Designing an antibody against an archaeal TATA-binding protein homolog

A phenylalanine sits in a loop beside a patch of hydrophobic strand residues, offering a binder a broad, nonpolar ring. It belongs to our target, a homolog of the TATA-binding transcription initiation factor from Halobacterium salinarum NRC-34001.

The target sequence is: MEDPKDTITIENVVASTAIEQELDLSRVAMDLEGADYDPEQFPGLVYRLDEPSVVALLFGSGKLVITGGKHPVDAEHAVDTIDSRLEDLGLLDGYGDRAK

The starting binder is an antibody Fv: VH: QVQLVQSGAEVKKPGASVKVSCKASGYTFNNHGISWVRQAPGQGIEWMGWIIPLLDPTNYAQKVQGRVTMTTDRSTSTAYMDLRSLRSDDTAVYYCARNGGGGDYYNHDYFSMDVWGQGTTVTVSS VL: DVVMTQSPLSLPVTLGQPASISCRSSQSLVNSSGHTYLNWFQQRPGQSPRRLIYKLSNRDSGVPDRFSGSGSGTDFTLKISRVEAEDVGFYYCMQDKKLRLTFGGGTKVEIK

In silico complex, binder last:
Amino acid sequence: MEDPKDTITIENVVASTAIEQELDLSRVAMDLEGADYDPEQFPGLVYRLDEPSVVALLFGSGKLVITGGKHPVDAEHAVDTIDSRLEDLGLLDGYGDRAK
Amino acid sequence: QVQLVQSGAEVKKPGASVKVSCKASGYTFNNHGISWVRQAPGQGIEWMGWIIPLLDPTNYAQKVQGRVTMTTDRSTSTAYMDLRSLRSDDTAVYYCARNGGGGDYYNHDYFSMDVWGQGTTVTVSS
Amino acid sequence: DVVMTQSPLSLPVTLGQPASISCRSSQSLVNSSGHTYLNWFQQRPGQSPRRLIYKLSNRDSGVPDRFSGSGSGTDFTLKISRVEAEDVGFYYCMQDKKLRLTFGGGTKVEIK
Repeated sequence: MEDPKDTITIENVVASTAIEQELDLSRVAMDLEGADYDPEQFPGLVYRLDEPSVVALLFGSGKLVITGGKHPVDAEHAVDTIDSRLEDLGLLDGYGDRAK
Repeated sequence: QVQLVQSGAEVKKPGASVKVSCKASGYTFNNHGISWVRQAPGQGIEWMGWIIPLLDPTNYAQKVQGRVTMTTDRSTSTAYMDLRSLRSDDTAVYYCARNGGGGDYYNHDYFSMDVWGQGTTVTVSS
Repeated sequence: DVVMTQSPLSLPVTLGQPASISCRSSQSLVNSSGHTYLNWFQQRPGQSPRRLIYKLSNRDSGVPDRFSGSGSGTDFTLKISRVEAEDVGFYYCMQDKKLRLTFGGGTKVEIK
């Protein structure tokens, strides 16, 4: 009898509009350690996180696509972490004024 | 020239699966997502999901979540949509469409659909 | 998910006359930068859909300037200033504000 966990298919994409502003991806790539941005290869920025262990695709529109997490909450935590790091680096407009 | 060419028509029985292919050409495959939509006879367009070939993240419509798997083969620039546990109300024309790519500096249109395949008729009947 | 509602369901038109199609969204499609994530697609009889308009009012390449899109955060209009015979078919609005994309139910344009 197989362990039920061995048969689970993981759905690992989470969409979010939590940032809801334009992002200067060149500037983000300069300031955000672990970010890769080469618009000739992919129009979004690739950002790898360790905790949770995921990869985020960031678009200039502020949209995020999270992949690689083990649980749905990993993606929510990743969005919050990314939003916080961008805010801490001064890459978000209107710090403290935005509704979450 | 950007082009999406889909596999041919399929006839299936309820409970079976179908896998539709979508071969892309004329652009860098990794740069754009691929959406899948369907259109039942006499009905409107229903989005089923998208996949981004860079790292293969997917996002599925609620109605088909759990029955659909979208994949890519980057070496052949081909996207696939696999729909399982078919029912008669899955009878439709299935389209792939490229996400993006109107030259928006901030990629605001990345998830729009600019180029469409020719469609694949899937008929599910007992 | 965002619900998109189109009206009318059927629109009989006269060649050379204007036509308008309405679309409403269940929530705002505007982001904080002022961009509106509303698209219009045309499907001629027997053909695949074709994008006409993206980001509310931007025409795709090759789309005639008789097509225009406008609207607010939740109410949108596609206008055809002078209907031509080739404009017969179905028209769909679609939102890409959210990553789960949703279409309106469609509007059939036909010649009287």

The prefixes H: and L: mark the binder's heavy and light chains, and unprefixed residues belong to the target. Numbering is sequential along each chain, with no antibody scheme applied. Every structure and binding effect here comes from computation rather than measurement.

That phenylalanine is F42. In the starting model, CDR-H2 covers it along with V55, L57, V65 and T67, while CDR-H3 meets P43 and F59. The light chain faces a charged region formed by E20, E22 and K63. Each design modifies the best one so far, called the incumbent.

The first design combines H:Y106E and H:Y110V. Relative to the incumbent, the pair is predicted to make a far poorer binder. In CDR-H3, H:Y106 only grazes G60, but H:Y110 lies against F42, P43 and F59. The variant cannot be placed reliably on the target. Valine is probably too short to replace that ring, although the new glutamate may share the blame.

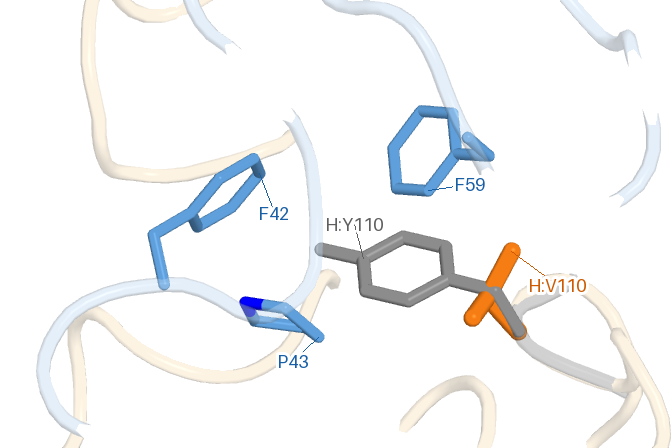
H:Y110V overlaid on the earlier pose near F42, P43 and F59, with the old side chain gray, the new one orange and target residues blue. These views use one predicted model apiece and draw its polar contacts as dashes; the text counts only contacts that most of the models share.

Our model estimates that the next substitution, H:W50Y, greatly diminishes binding. The CDR-H2 tryptophan rests on V65, and with tyrosine no dependable binding arrangement emerges. Both are aromatic, so the size and shape of the double ring may be what matters.

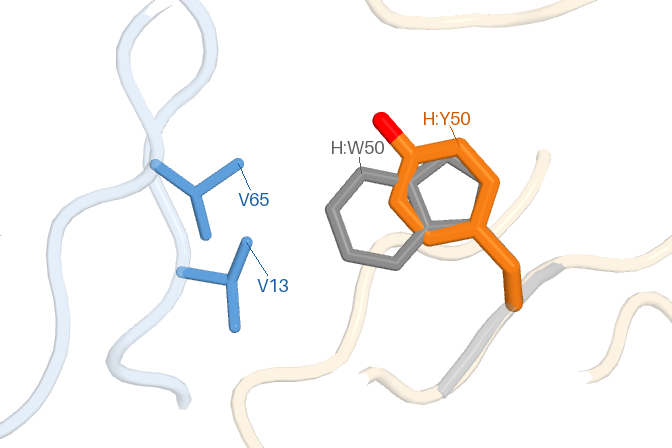
H:W50Y overlaid on the earlier pose, with V13 and V65.

With H:L55I in place, the binder is predicted to fall far short of the incumbent. This CDR-H2 leucine touches V55 and T67, whereas the isoleucine variant has no trustworthy placement. Isoleucine is equally large but branches closer to the backbone, which may spoil the fit against the strands.

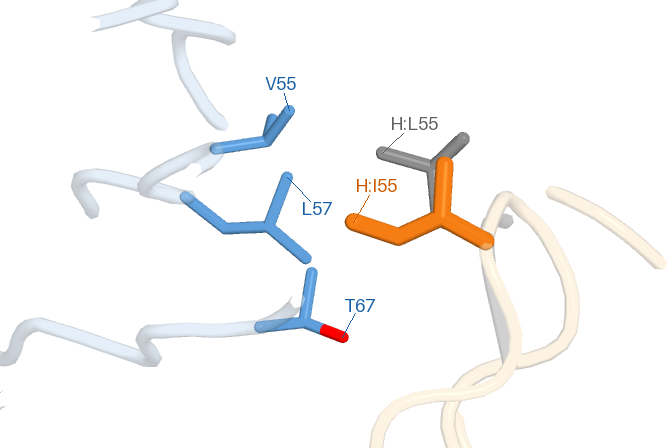
H:L55I overlaid on the earlier pose, with V55, L57 and T67.

Relative to the incumbent, H:N107L gives a much poorer predicted binder. The asparagine in CDR-H3 sits against P43 and F59. Leucine might seem to suit these nonpolar neighbors, yet the model no longer settles on a complex. Perhaps the small polar amide helps shape the loop.

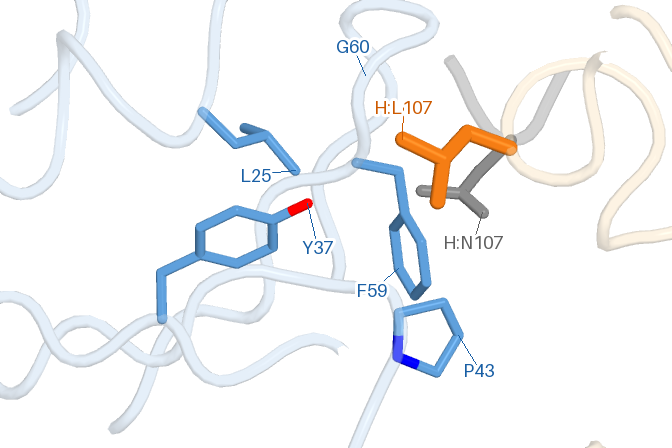
H:N107L near P43, F59 and G60.

Our model estimates that H:N31I together with H:N107I diminishes binding. Position H:31, in CDR-H1, skims the target loop from E40 to P43 with either side chain. H:I107 gives up the asparagine's hold on P43 and F59 and merely brushes G60, while H:I52 loses L57. The contacts cast more suspicion on H:107, but the substitutions are not tested separately.

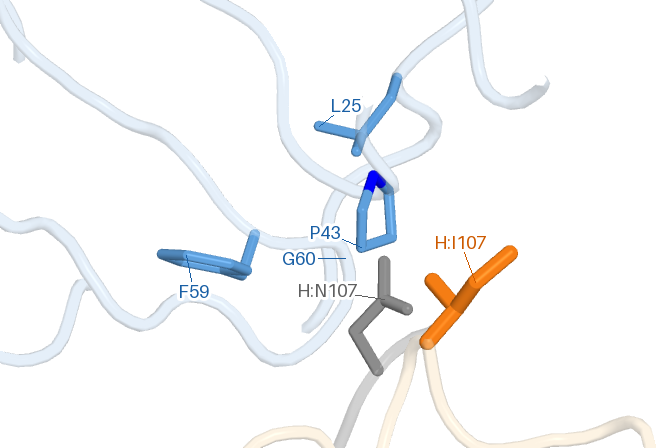
H:N107I with L25, P43, F59 and G60.

With L:Y37W and L:L99F in place, the binder is expected to underperform the incumbent. In CDR-L1, tryptophan presses on S61 and K63, which tyrosine scarcely reaches. In CDR-L3, phenylalanine keeps the leucine's contact with K63 but trades V65 for S16, T17 and L64. Wider contact does not pay here, possibly because the larger rings crowd the interface or because V65 is the more useful partner.

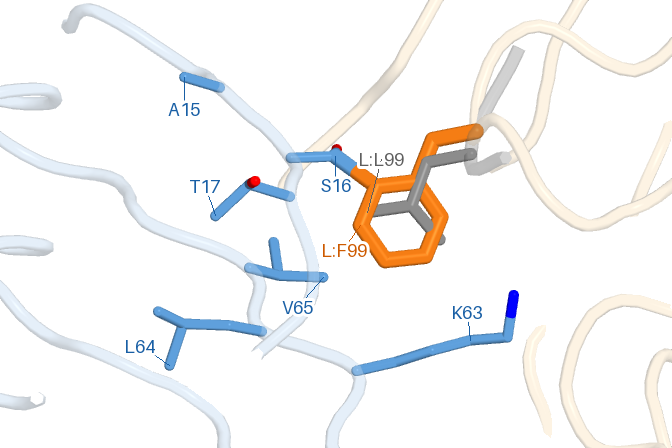
L:L99F among S16, T17, K63, L64 and V65.

Relative to the incumbent, still the starting design, L:S32R is predicted to make a better binder. The CDR-L1 serine hydrogen bonds to the backbone of E20, whereas arginine lies against that residue. Elsewhere, H:N59 gains a hydrogen bond to S16. A positive side chain plausibly suits this acidic loop, though the arginine shows no salt bridge. This design becomes the incumbent.

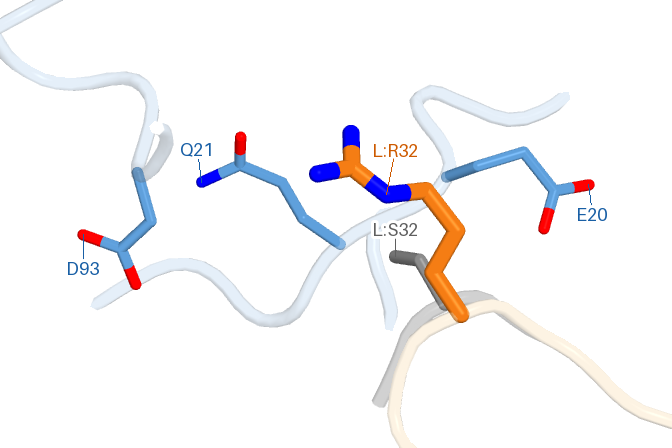
L:S32R with E20, Q21 and D93.

Our model estimates that adding L:D96W sharply diminishes binding. The CDR-L3 aspartate hydrogen bonds to K63 through its own backbone, and the tryptophan variant finds no reliable position on the target. A backbone contact can still depend on the side chain, and a bulky ring may distort the loop that presents it.

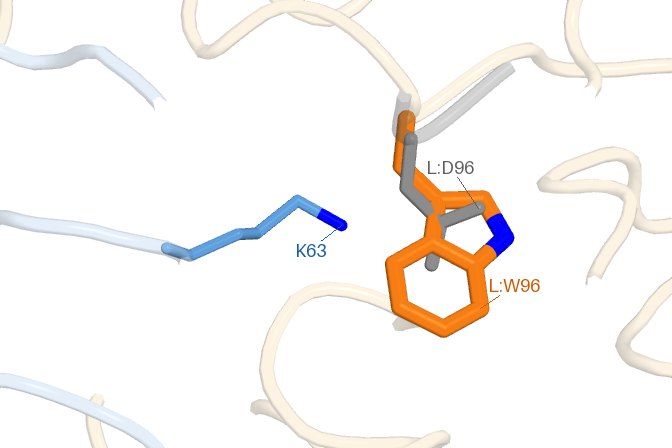
L:D96W overlaid on the earlier pose beside K63.

With H:Y106S in place, the binder is predicted to trail the incumbent by a wide margin. In the incumbent's model, H:Y106 is now well engaged, touching E22, L23 and G60 and making a backbone-to-backbone hydrogen bond with S61. With serine, the complex becomes uncertain. So short a side chain probably cannot fill the space over these target residues.

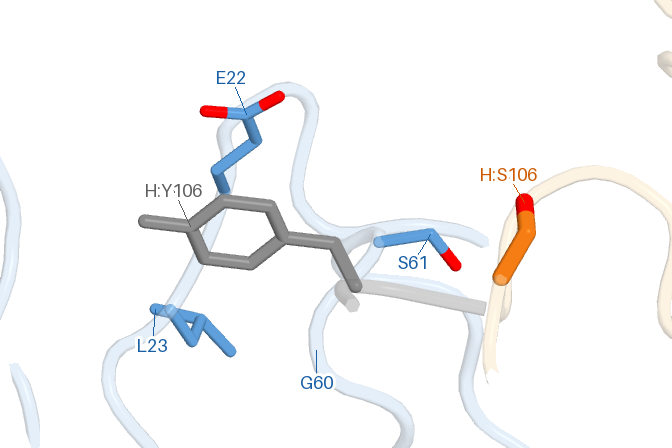
H:Y106S overlaid on the earlier pose, with E22, L23, G60 and S61.

Relative to the incumbent, H:Y106R with H:N107G makes a poorer binder in the calculation. Arginine keeps contact with E22 and G60 and the backbone bond to S61. It adds a salt bridge to E22 and hydrogen bonds to the backbones of L23 and G60. Glycine loses what is by now a faint contact with P43, and H:N31 also comes away from that proline. Added loop flexibility could outweigh the new polar bonds, but the effects of the two substitutions cannot be separated.

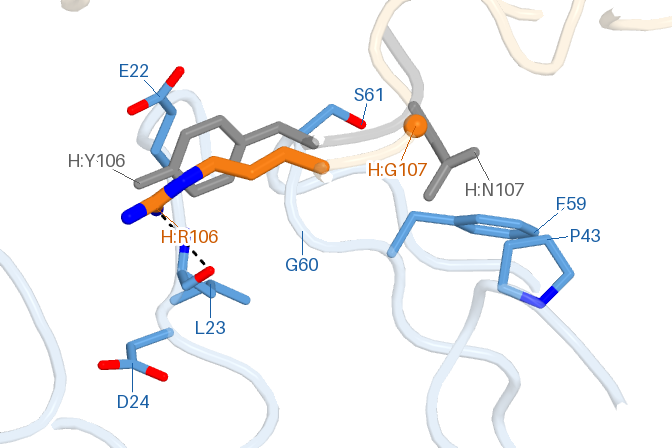
H:Y106R and H:N107G near E22, L23, P43, G60 and S61.

Our model estimates that H:Y110H greatly weakens binding. The incumbent's tyrosine covers P43 and F59, and the histidine variant yields no convincing complex. Histidine retains a ring, but a smaller, more polar one. Together with the earlier design carrying valine here, this suggests that the patch favors a large aromatic surface.

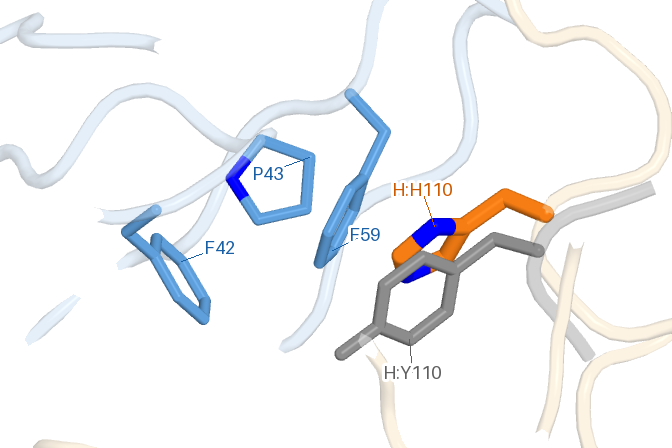
H:Y110H with F42, P43 and F59.

With H:L54Y and H:H108Y in place, the binder is predicted to outbind the incumbent by a large margin. Leucine at H:54, in CDR-H2, reaches only F42, while tyrosine extends to V46 and L57 as well. In CDR-H3, H:Y108 abandons the histidine's contact and hydrogen bond with E22 and only skims S61. L:R32 also gains a backbone-to-backbone hydrogen bond with E20. Fuller coverage of the hydrophobic patch is the likeliest explanation, although neither substitution is made alone. Both join L:S32R in the new incumbent.

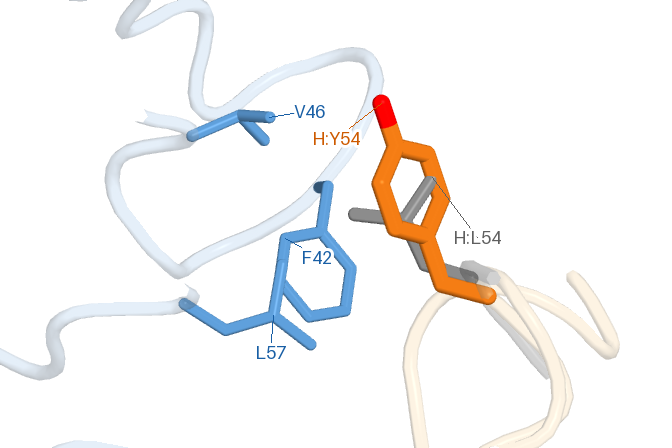
H:L54Y with F42, V46 and L57.

Relative to this incumbent, H:Y54F with H:L55M is expected to make a poorer binder. Phenylalanine preserves the contacts with F42, V46 and L57. Methionine keeps V55 but loses T67, and H:I52 parts from L57. The lost contacts point toward leucine's shape at H:55, as the isoleucine result does, though the missing tyrosine hydroxyl may also count.

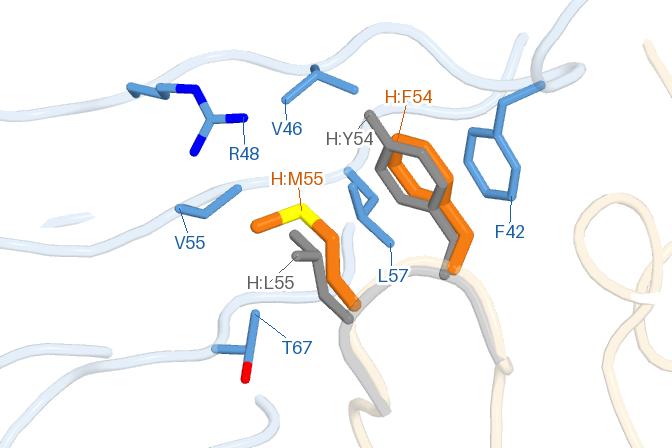
H:Y54F and H:L55M near F42, V46, V55, L57 and T67.

Our model estimates that H:Y54I alone severely diminishes binding. Isoleucine retains F42 but reaches neither V46 nor L57, the binder shifts on the target, and H:N31 loses P43. This single substitution shows that position H:54 matters in the incumbent, and supports the inference that a ring is needed to span the gap from loop to strands.

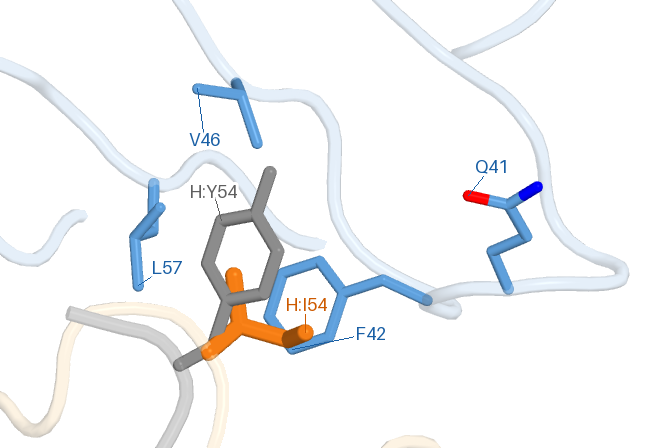
H:Y54I with Q41, F42, V46 and L57.

With L:S33G in place, the binder is predicted to roughly match the incumbent. The CDR-L1 serine touches E22 and hydrogen bonds to its backbone, while glycine bonds to E22 through its own backbone. Nearby, L:N31 gains contact with E20 and E22 and a hydrogen bond to the S61 backbone, although H:N31 loses P43. The gains and losses may cancel, and serine is kept.

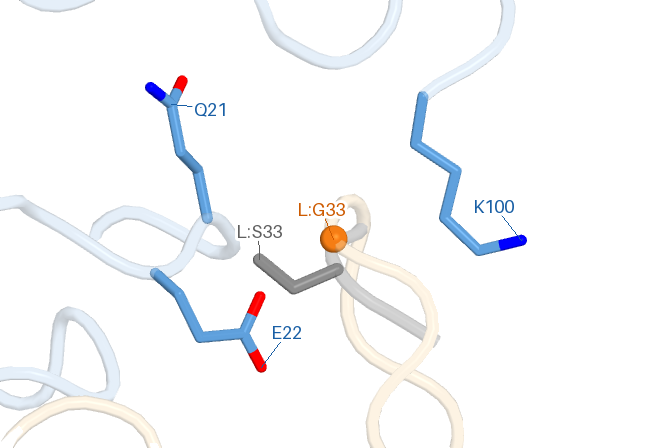
L:S33G with Q21, E22 and K100.

Relative to the incumbent, H:P57M gives a far poorer predicted binder. The CDR-H2 proline rests on V65 and T67, and methionine keeps these while reaching V55 and L57. Its neighbors change, however: H:Y54 loses L57, and H:L55 moves from V55 to L57. The long side chain seems to compete for surface that is already covered, and removing proline may also loosen the loop.

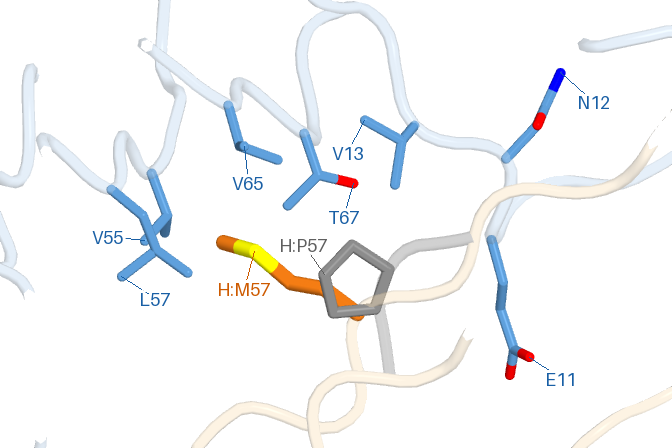
H:P57M near V55, L57, V65 and T67.

Our model estimates that L:K97D leaves binding about unchanged. The CDR-L3 lysine lies against E20 and forms a salt bridge with it, whereas aspartate only brushes K63. The lost contacts do not explain why a charge reversal is tolerated. In the incumbent, L:K98 also pairs with E20, which may make this bridge dispensable. The lysine stays.

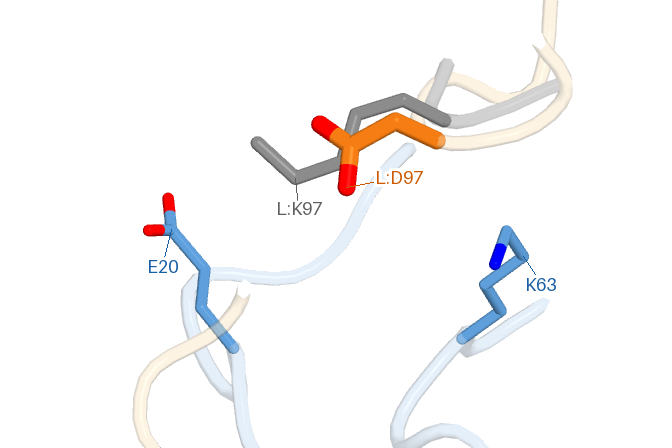
L:K97D with E20 and K63.

The best design overall carries L:S32R, H:L54Y and H:H108Y. It is predicted to bind far better than the starting antibody, and its interface is modelled with confidence.

Its sequence is: VH: QVQLVQSGAEVKKPGASVKVSCKASGYTFNNHGISWVRQAPGQGIEWMGWIIPYLDPTNYAQKVQGRVTMTTDRSTSTAYMDLRSLRSDDTAVYYCARNGGGGDYYNYDYFSMDVWGQGTTVTVSS VL: DVVMTQSPLSLPVTLGQPASISCRSSQSLVNRSGHTYLNWFQQRPGQSPRRLIYKLSNRDSGVPDRFSGSGSGTDFTLKISRVEAEDVGFYYCMQDKKLRLTFGGGTKVEIK

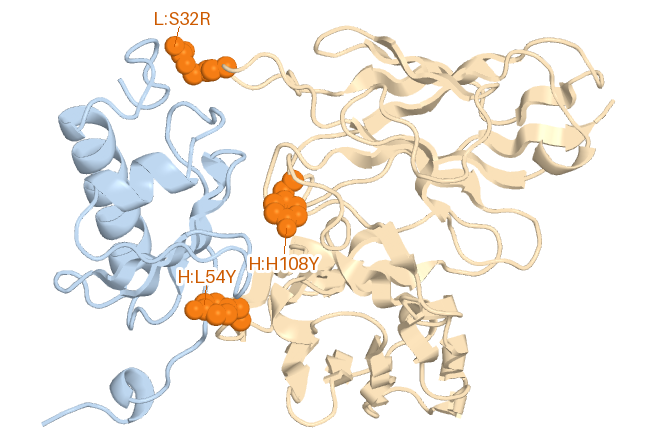
The final complex, with the target pale blue, the binder pale orange and the side chains that differ from the start as orange spheres.

The predictions favor a binder that covers the target's hydrophobic face with closely fitted side chains. Tyrosine at H:54 spans F42, V46 and L57, tyrosine at H:110 covers P43 and F59, and tryptophan at H:50 meets V65. Leucine at H:55 and proline at H:57 cover V55, V65 and T67 between them, while H:I52 and H:F111, which are never varied, complete the patch. In CDR-H3, tyrosine at H:106 and asparagine at H:107 are preferred over the alternatives tried, although neither is a main contact in the final model.

Along the acidic loop at E20 and E22, the predictions favor arginine at L:32 among polar and positive neighbors, with some freedom at L:33 and L:97. Aspartate at L:96, whose backbone bonds to K63, is best retained. They argue against shrinking the interface aromatics, reshaping the leucine at H:55, and adding bulk at H:57 or L:96. On this target, extra contacts alone do not ensure better predicted binding, especially when a neighbor is displaced to make them.